# Walking the interface of a minibinder and a DUF5130 protein

The target is a DUF5130 family protein from an Actinomycetota bacterium: MLNLRTTEEAQVPAGDVAVLTDHQRSELTRLVQTAEKLSGLTFSVYVGDLASGRKTALSLHGQLQDPAMSVLVAVDPNDRELHIITGRQARVGLTNHACSLAAMSMTSSFNVGDLLGGLRDGLIALGEQGRSAPVLHVRDV

The starting binder is a 69-residue miniprotein: MSEEEKKRLMEEAKKLEEELKKLKKKIKEEKNPEKKRELQREFLAIFDEYDELMAELFGDEPGDVKVVW

Here is the predicted structure of the unmutated complex.
């Protein structure tokens, strides 16, 4: 199922959403779908103002349909700040270490002005890392 | 919690994450059902420790990885 909150359709206002063209937004939607298929997790991308940084990113994540299974990639291009927020169940397979590696790769691309390329590579990496999640019934043994 | 203790706990969490990753690979590659179940029990024990540590660090709050460029 397509996650309808994958880009500028996040429930909070996006500050500089004009950074992405219509073509780029369509590509991000496809990339989110790919990451979701690879991992079984729900992905969402927000590009825009993170007025209170971490607090704003956490609020956006908490507004998602299933926060526990959700991963939010929130990028503020003006403040040059990236957050990857993972719900508790998502963290079973998609660890902080894996997210840190993806974040470093993304910000390398952001630093040279390649926002879409960074998001593309980052979403694929996160999807692949989430695919190796332990069997969800591990805690039901 | 002091910043020093938080940093120490995060380093410990990273160690547990690496152990879980190694066990996950071993479980996937193990073909003997009895040995596979033994590896799964070890995985469960370490995962419980990891989950308690993550709850201590973050409670039930989501994880947050922040990078500034």
């Amino acid at each position: 199922m397509l996650n309808l909150r994958t880009t500028e359709e996040a429930q909070v206002p996006a500050g500089d959403v004009a950074v992405l063209t219509d073509h780029q937004r369509s590509e991000l939607t496809r990339l989110v779908q790919t990451a979701e298929k690879l991992s079984g997790l729900t992905f969402s991308v927000y590009v825009g103002d993170l007025a209170s940084g971490r607090k704003t990113a956490l609020s956006l994540h908490g507004q998602l349909q299933d926060p526990a299974m959700s991963v939010l990639v929130a990028v503020d291009p003006n403040d040059r700040e990236l957050h990857i927020i993972t719900g508790r169940q998502a963290r079973v397979g998609l660890t902080n270490h894996a997210c840190s590696l993806a974040a470093m790769s993304m910000t390398s691309s952001f630093n040279v002005g390649d926002l879409l390329g960074g998001l593309r590579d980052g979403l694929i990496a996160l999807g692949e890392q989430g695919r190796s999640a332990p069997v969800l019934h591990v805690r039901d043994v | 919690m002091s910043e020093e203790e938080k940093k120490r706990l995060m380093e410990e969490a990273k160690k547990l994450e690496e152990e879980l990753k190694k066990l996950k690979k071993k479980i996937k590659e193990e073909k003997n059902p009895e040995k596979k179940r033994e590896l799964q029990r070890e995985f469960l024990a370490i995962f419980d420790e990891y989950d308690e540590l993550m709850a201590e660090l973050f409670g039930d709050e989501p994880g947050d990885v922040k990078v500034v460029w």

The site centres on an exposed target strand, Arg80 to Gly87, and the neighbouring helix carrying Asn96 to Asn111. The binder has two helices and a short strand, which pairs with the target's strand through backbone hydrogen bonds. Every structure and binding verdict here comes from computation, not experiment.

Each step applies mutations to the best binder so far, called the incumbent, and compares the result with it.

## The entrance to the strand

Step 1 mutates glutamate 18 to lysine, phenylalanine 43 to tyrosine, glutamate 49 to arginine and glycine 63 to glutamine. Phe43 rests on target Pro134, Gly63 pairs with the backbone of target Thr86, and neither glutamate has a steady partner.

The predicted interaction is essentially unaffected, so the starting design stays. Gln63 keeps the backbone bond and reaches target Asn96, while Tyr43 only grazes target Val138. Gains and losses may cancel.

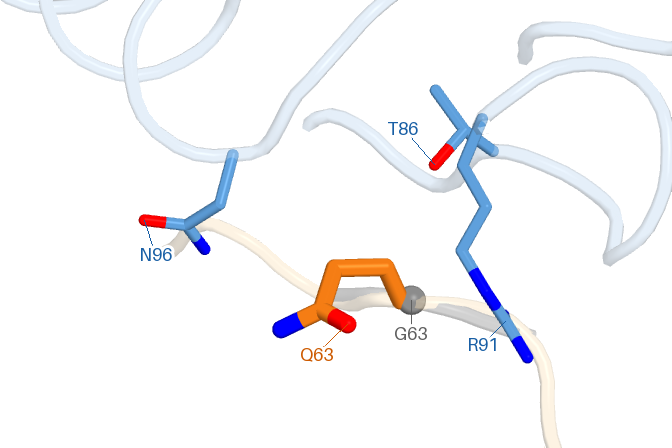
Glycine 63 to glutamine near target Thr86, Arg91 and Asn96, with old side chains gray, new ones orange and target residues blue. These views use one predicted model apiece and draw its polar contacts as dashes; the text counts only contacts that most of the models share.

Step 2 changes arginine 41 to tyrosine, phenylalanine 47 to tyrosine, glutamate 61 to aspartate and glycine 63 to arginine. Arg41 has no steady contact, Phe47 lies against target Val92, Glu61 brushes target Arg54, and Gly63 bonds to target Thr86.

With these mutations the modelled interaction is reinforced, and all four enter the incumbent. The binder shifts: Asp61 settles against target Arg54, Arg63 adds contact with target Leu58, and binder Asp51 forms a salt bridge to target Arg91. Better packing at the strand's entrance may help, though no mutation is isolated.

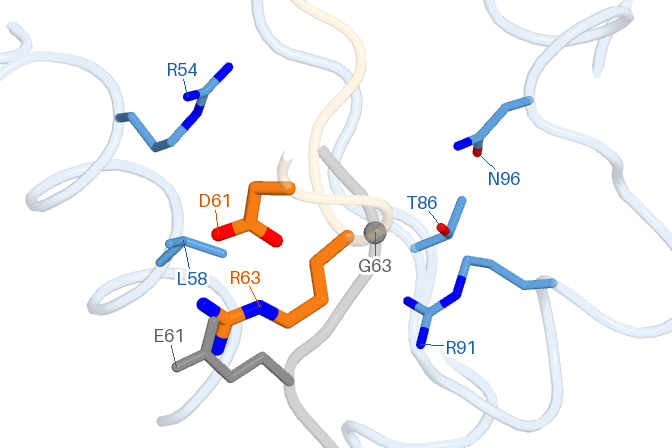
Glycine 63 to arginine and glutamate 61 to aspartate, with target Arg54, Leu58 and Thr86.

## The strand's valines and the terminal residue

Step 3 takes valine 65 to tyrosine and tryptophan 69 to glutamate. Val65 pairs with the backbone of target Ile84 and sits against Asn96, Cys99 and Ser100. Trp69 hydrogen-bonds to target Arg80 and occupies a pocket whose lining includes Val75, Pro77, Leu82, Thr107 and Phe110.

Predicted binding falls sharply, and the variant has no reliable placement. Tyrosine may crowd the target helix, while glutamate offers a charge to a largely nonpolar pocket.

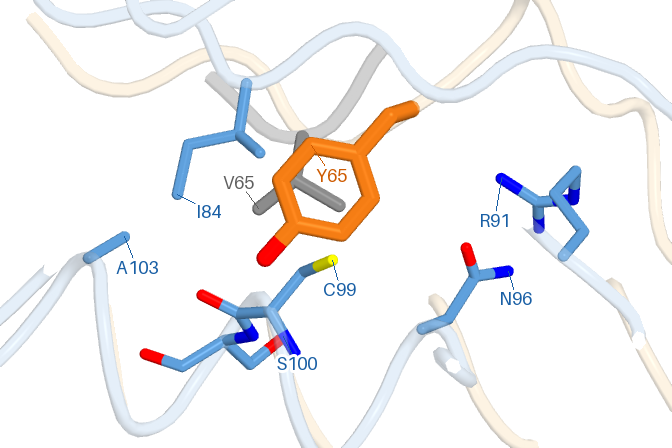
Valine 65 to tyrosine beside target Ile84, Asn96, Cys99 and Ser100.

Step 4 mutates glutamine 40 to valine, leucine 44 to serine, aspartate 48 to glutamate and valine 65 to isoleucine. Gln40 and Leu44 touch target Leu136, Asp48 forms a salt bridge with target Arg88, and Val65 faces the target helix.

The computed interaction suffers, and the incumbent stands. Glu48 loses the salt bridge, Val40 and Ser44 hardly reach the target, and Ile65 keeps its backbone bond but leaves target Ser100. Any of these losses could contribute.

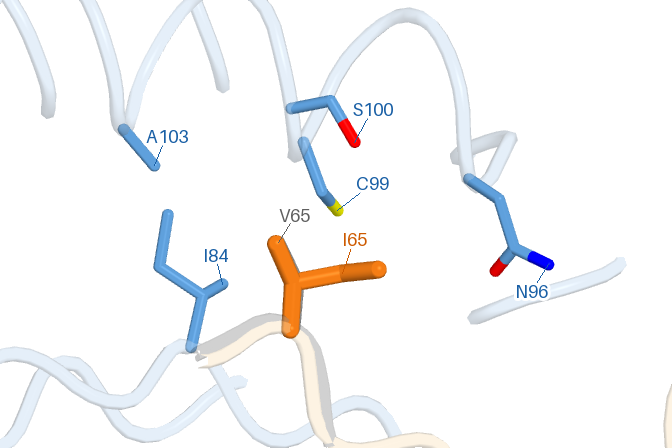
Valine 65 to isoleucine among target Ile84, Asn96, Cys99 and Ser100.

Step 5 changes arginine 37 to glutamate, aspartate 48 to valine, valine 68 to tryptophan and tryptophan 69 to leucine. Arg37 has no steady partner, Asp48 pairs with target Arg88, Val68 skims target Arg80 and Glu81, and Trp69 fills its pocket.

These changes severely undermine the predicted interaction, leaving no dependable complex. A tryptophan one position earlier apparently cannot stand in for Trp69 here, perhaps because successive side chains in an extended chain face opposite ways.

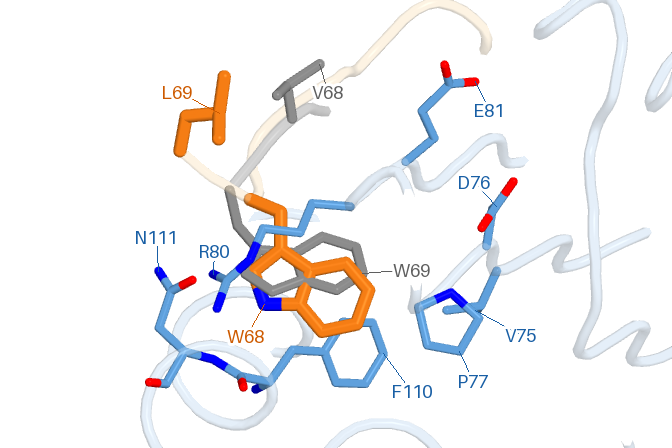
Tryptophan 69 to leucine and valine 68 to tryptophan, near target Pro77, Arg80, Glu81 and Phe110.

Step 6 takes arginine 37 to tyrosine, phenylalanine 43 to tryptophan, valine 67 to glutamate and tryptophan 69 to asparagine. Arg37 is free and Phe43 just reaches target Val92. Beside the Trp69 pocket, Val67 pairs with the backbone of target Leu82 and touches Ala103 and Thr107.

Expected binding drops steeply, with no trustworthy arrangement of the two chains. Making two neighbouring nonpolar contacts polar probably removes much of the reward for burying this surface.

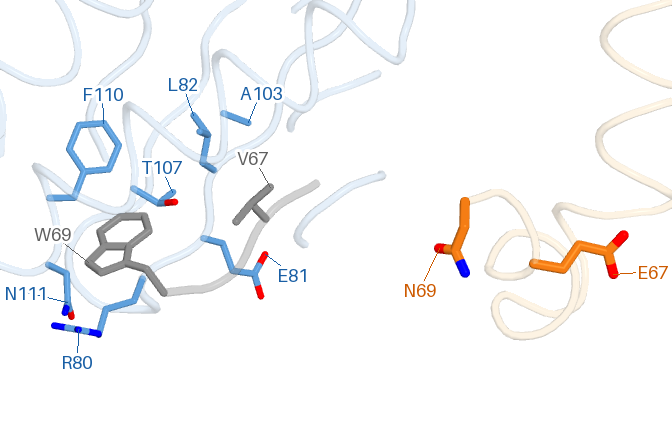
Tryptophan 69 to asparagine and valine 67 to glutamate, overlaid on the incumbent's pose beside target Leu82, Ala103, Thr107 and Phe110.

Step 7 mutates tyrosine 41 to serine, proline 62 to arginine, valine 68 to alanine and tryptophan 69 to leucine. Tyr41 lacks a steady contact, the Pro62 backbone bonds to target Asn96, Val68 is peripheral, and Trp69 sits in the pocket.

The modelled interaction suffers badly, and the binder's position becomes uncertain. Leucine is hydrophobic but may be too small to replace tryptophan's broad, flat ring system.

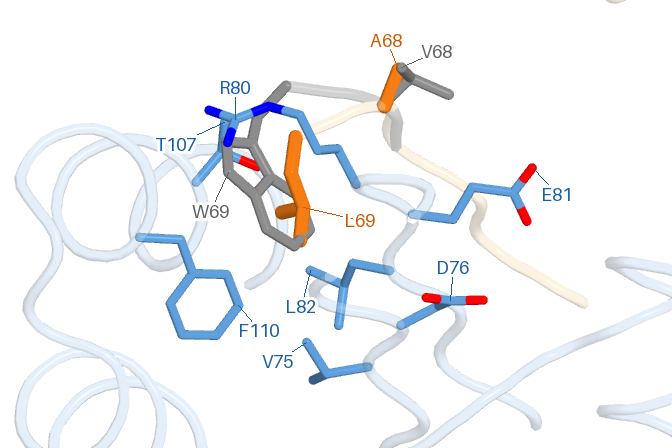
Tryptophan 69 to leucine and valine 68 to alanine, with target Val75, Arg80, Leu82 and Phe110.

## Along the paired strands

Step 8 changes proline 62 to glutamate, arginine 63 to lysine, aspartate 64 to glutamate and valine 65 to arginine. Pro62, Arg63 and Val65 make backbone bonds to target Asn96, Thr86 and Ile84, respectively. Asp64 forms a salt bridge with target Arg54 and a hydrogen bond with His83.

Together the mutations undermine the predicted interaction. Glu64 keeps the aspartate's partners and the strands stay paired, but Arg65 loses target Ser100 and binder Asp51 loses its salt bridge. The long arginine may fit poorly where valine sat, despite hydrogen-bonding to target Asn96.

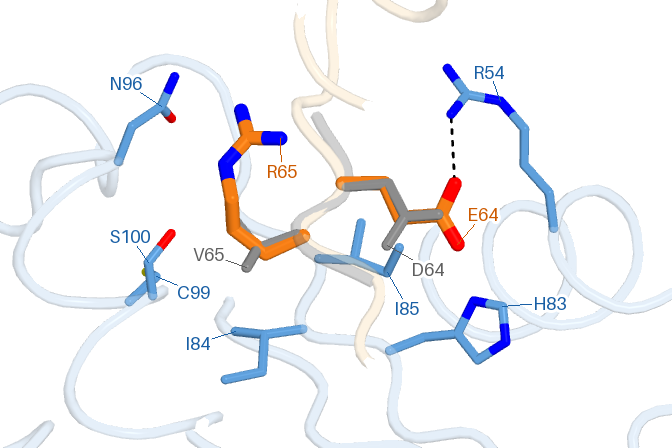
Valine 65 to arginine and aspartate 64 to glutamate, near target Arg54, His83, Asn96 and Ser100.

Step 9 takes arginine 37 to methionine and tryptophan 69 to threonine. Only the tryptophan, in its pocket, has steady target contacts.

Computed binding shows a large decrease, and no credible placement emerges. Since Arg37 lies outside the interface, the likelier cause is that threonine leaves the pocket mostly empty.

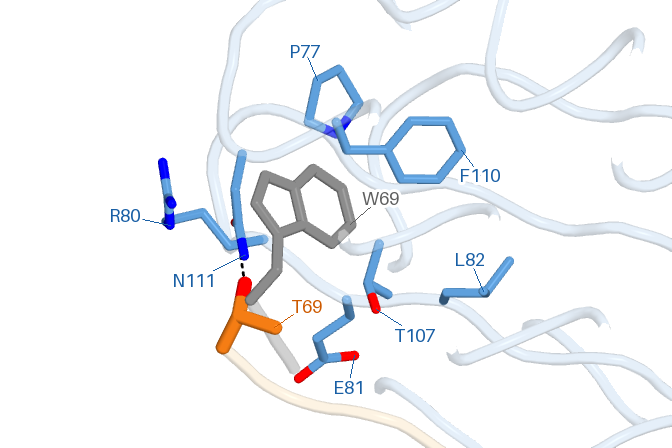
Tryptophan 69 to threonine beside target Pro77, Leu82, Thr107 and Phe110.

## The second helix and the strand together

Step 10 mutates phenylalanine 43 to lysine, leucine 44 to phenylalanine, arginine 63 to isoleucine and valine 65 to leucine. Phe43 grazes target Val92, Leu44 meets target Gln89 and Leu136, Arg63 touches target Leu58, and Val65 lies against the target helix.

The interaction is predicted to suffer. The binder shifts, Leu65 loses target Asn96, and the salt bridge from binder Asp51 disappears. New contacts from binder Glu17 apparently do not compensate. Again a larger residue at 65 accompanies a setback, though never alone.

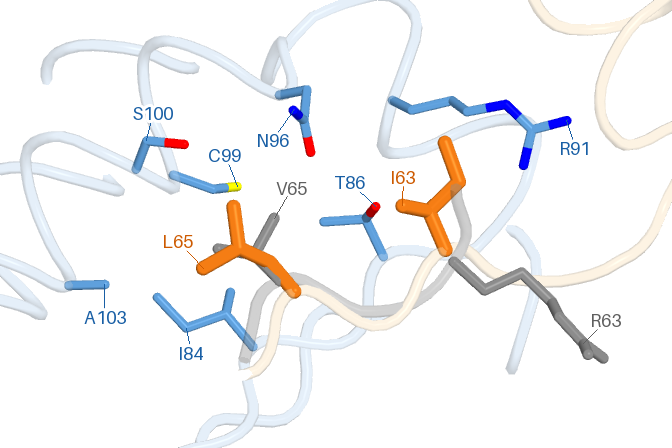
Valine 65 to leucine and arginine 63 to isoleucine, with target Thr86, Arg91, Cys99 and Ser100.

Step 11 changes tyrosine 41 to isoleucine, leucine 44 to tryptophan, aspartate 64 to glutamine and valine 67 to isoleucine. Tyr41 is free, Leu44 touches target Leu136, Asp64 pairs with target Arg54, and Val67 rests on target Ala103 and Thr107.

Owing to this set, the modelled interaction is greatly weakened, and the binder cannot be placed reliably even with Trp69 intact. Losing the negative charge facing target Arg54 is one plausible cause, and crowding at 67 is another.

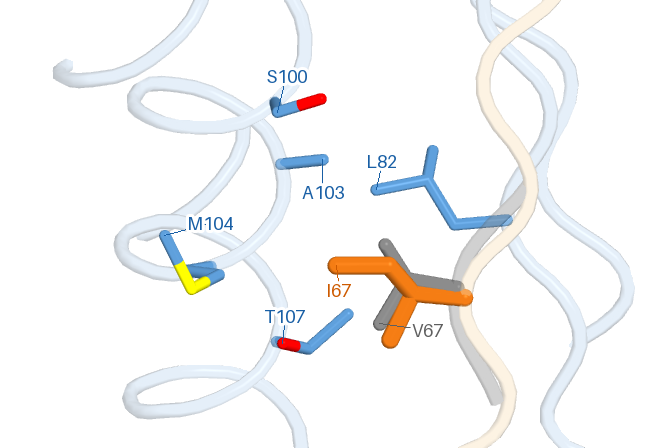
Valine 67 to isoleucine near target Leu82, Ala103 and Thr107.

Step 12 takes tyrosine 41 to glutamine and tryptophan 69 to leucine. Tyr41 has no steady partner, whereas Trp69 lies against target Phe110 and the rest of the pocket.

Predicted binding decreases greatly, without a convincing complex. With the other mutation away from the interface, this is the clearest suggestion so far that the pocket needs size and shape as well as hydrophobicity.

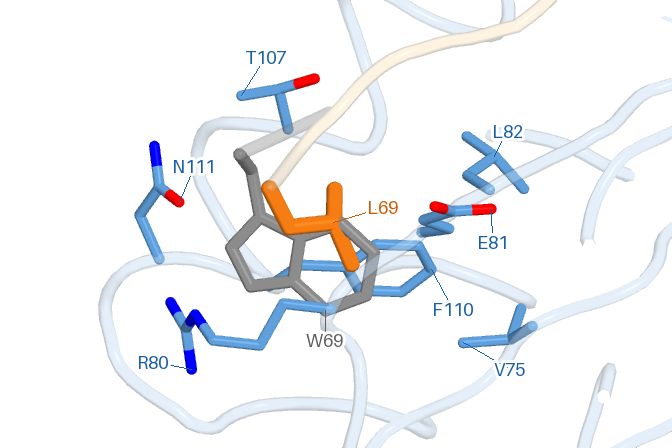
Tryptophan 69 to leucine among target Val75, Leu82, Thr107 and Phe110.

Step 13 mutates glutamine 40 to asparagine, leucine 44 to tryptophan, aspartate 51 to phenylalanine and arginine 63 to methionine. Gln40 and Leu44 contact target Leu136, Asp51 pairs with target Arg91, and Arg63 touches target Leu58.

The computed interaction suffers. Asn40 and Trp44 find no steady partners, and Phe51 cannot form a salt bridge, although Met63 preserves its backbone bond. The lost helix contacts probably account for the decline.

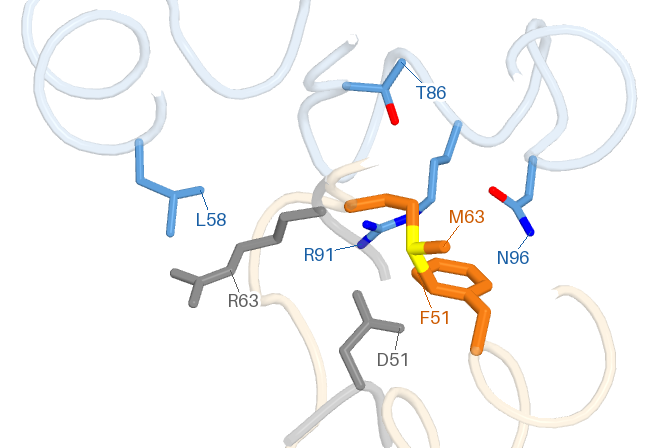
Arginine 63 to methionine and aspartate 51 to phenylalanine, near target Leu58, Thr86 and Arg91.

Step 14 changes glutamine 40 to asparagine, leucine 44 to valine, valine 65 to alanine and valine 67 to asparagine. The first two touch target Leu136, and both valines face the target helix.

These mutations deeply undermine the expected interaction, and the binder's placement is unresolved. Alanine offers less surface and asparagine is costly to bury, so the strand probably loses its nonpolar support.

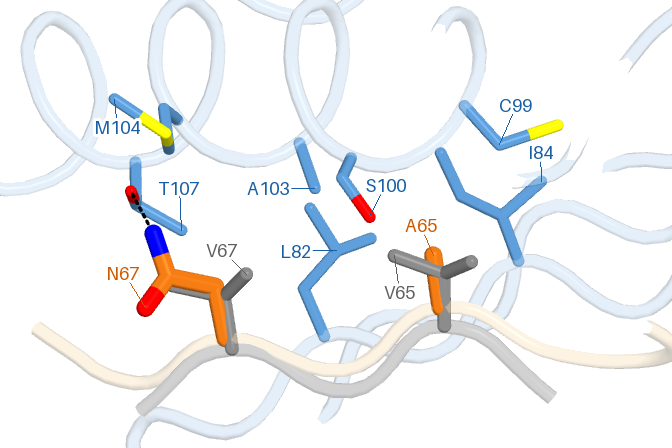
Valine 65 to alanine and valine 67 to asparagine, with target Leu82, Ile84, Cys99 and Ala103.

## Around target Arg54 and His83

Step 15 takes arginine 37 to methionine, tyrosine 41 to glutamate, aspartate 64 to tyrosine and tryptophan 69 to glutamine. The first two have no steady contacts, Asp64 engages target Arg54 and His83, and Trp69 occupies the pocket.

Modelled binding falls far below the incumbent's, with no reliable structure to inspect. Removing both the salt bridge and the pocket's ring is the likely reason.

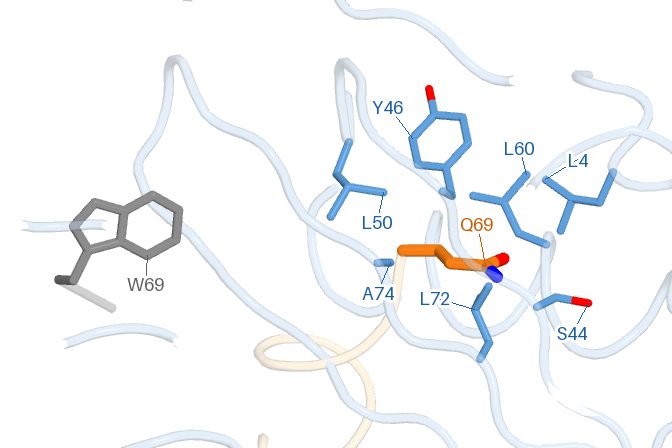
Tryptophan 69 to glutamine, overlaid on the incumbent's pose, with target Tyr46, Leu50, Leu60 and Leu72 drawn.

Step 16 mutates glutamate 11 to alanine and aspartate 64 to glutamate. Glu11, in the first helix, has no steady contact, while Asp64 touches target Arg54, His83 and Ile85.

The predicted interaction benefits greatly, and both mutations join the incumbent. Glu64 keeps the same partners, but the binder moves. Its Lys24 gains a salt bridge to target Glu81 and its Lys28 bonds to the backbone of target Asp79, while its Asp51 loses the bridge to target Arg91. This repositioning may explain the gain. Glu64 also appears in the unsuccessful step 8, and neither mutation can take sole credit.

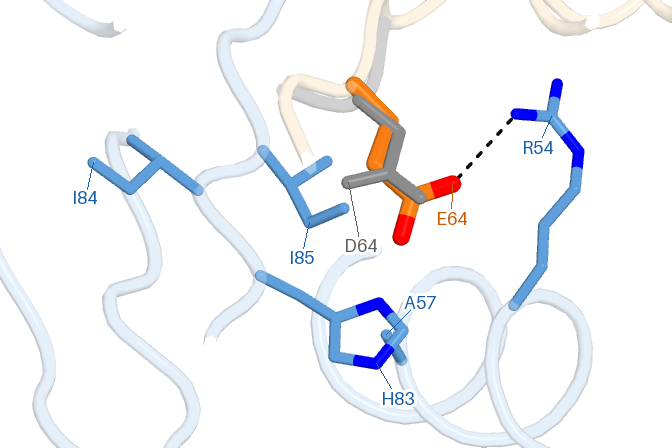
Aspartate 64 to glutamate beside target Arg54, His83 and Ile85.

## The flanks of the site

Step 17 changes lysine 28 to histidine, lysine 36 to arginine, proline 62 to alanine and glutamate 64 back to aspartate. Lys28 touches target Asp79 and Arg80, and Lys36 bonds to target Asn111 close to the like-charged Arg80. Pro62 rests on target His61 and Ile85, and Glu64 pairs with target Arg54.

With these changes the computed interaction is reinforced, and all four are kept. Arg36 holds target Asn111 without that close charge pairing, and Asp64 retains the salt bridge. Ala62 touches only lightly, but binder Asp60 and Asp61 gain bonds to target Arg88, perhaps because removing proline frees the loop. Either acid seems workable at 64.

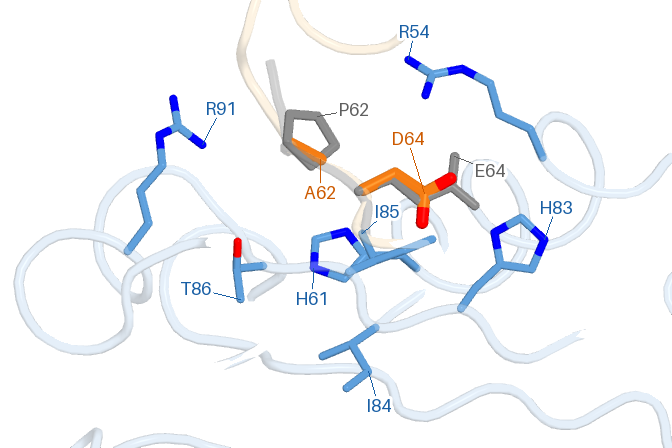
Glutamate 64 to aspartate and proline 62 to alanine, near target Arg54, His61, His83 and Ile85.

Step 18 takes tyrosine 41 to leucine and aspartate 48 to leucine. In the current pose, Tyr41 lies on target Met104 and Asp48 hydrogen-bonds to target Asn96.

The modelled interaction is about unchanged, so neither mutation is kept. Leu41 still covers target Met104, while Leu48 gives up the hydrogen bond. That bond may matter little, or other small adjustments may offset its loss.

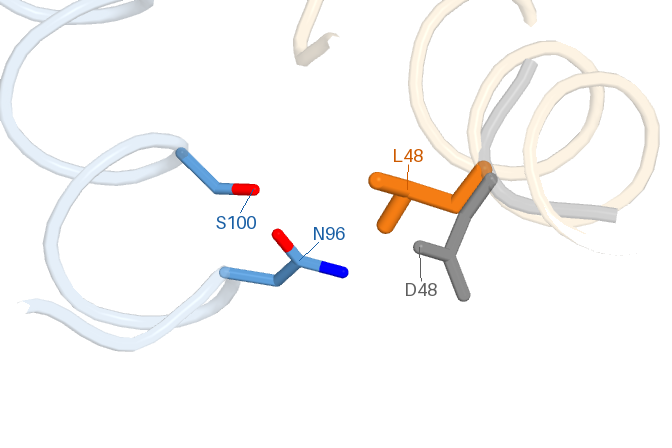
Aspartate 48 to leucine beside target Asn96 and Ser100.

## The whole interface

The best design comes from step 17, builds on steps 2 and 16, and is predicted to bind far better than the start: MSEEEKKRLMAEAKKLEEELKKLKKKIHEEKNPEKRRELQYEFLAIYDEYDELMAELFGDDARDVKVVW

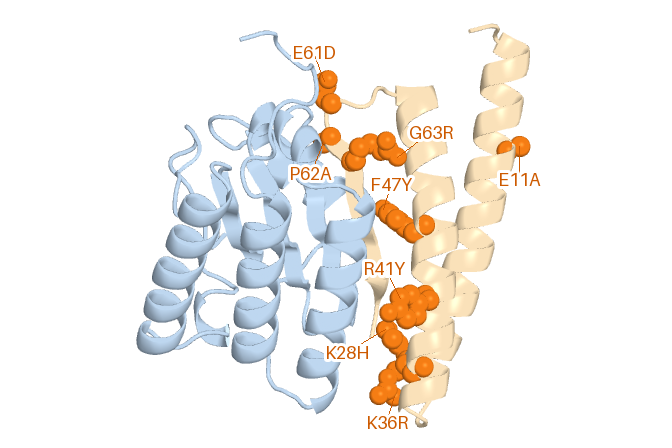
The final complex, with the target pale blue, the binder pale orange and side chains that differ from the start as orange spheres.

The predictions favor a binder strand whose positions 63, 65 and 67 pair with the backbones of target Thr86, Ile84 and Leu82, followed by tryptophan at 69 in the pocket near target Phe110. They favor compact valines at 65 and 67 against the target helix, and aspartate or glutamate at 64 facing target Arg54 and His83. Position 63 keeps its backbone bond with varied side chains.

Around this core, the favored design matches charges: binder Asp51 meets target Arg54, binder Asp60 and Asp61 meet target Arg88, and binder Lys24 meets target Asp79 and Glu81. Binder Tyr41 and Leu44 add nonpolar cover over target Met104.

Because mutations always come in groups, advice on single positions is an inference. Within that limit, the predictions argue against removing the charge at 64, resizing either valine or making it polar, and stripping several contacts from the second helix at once. Above all, they argue against replacing Trp69, since every variant without it has far weaker predicted binding.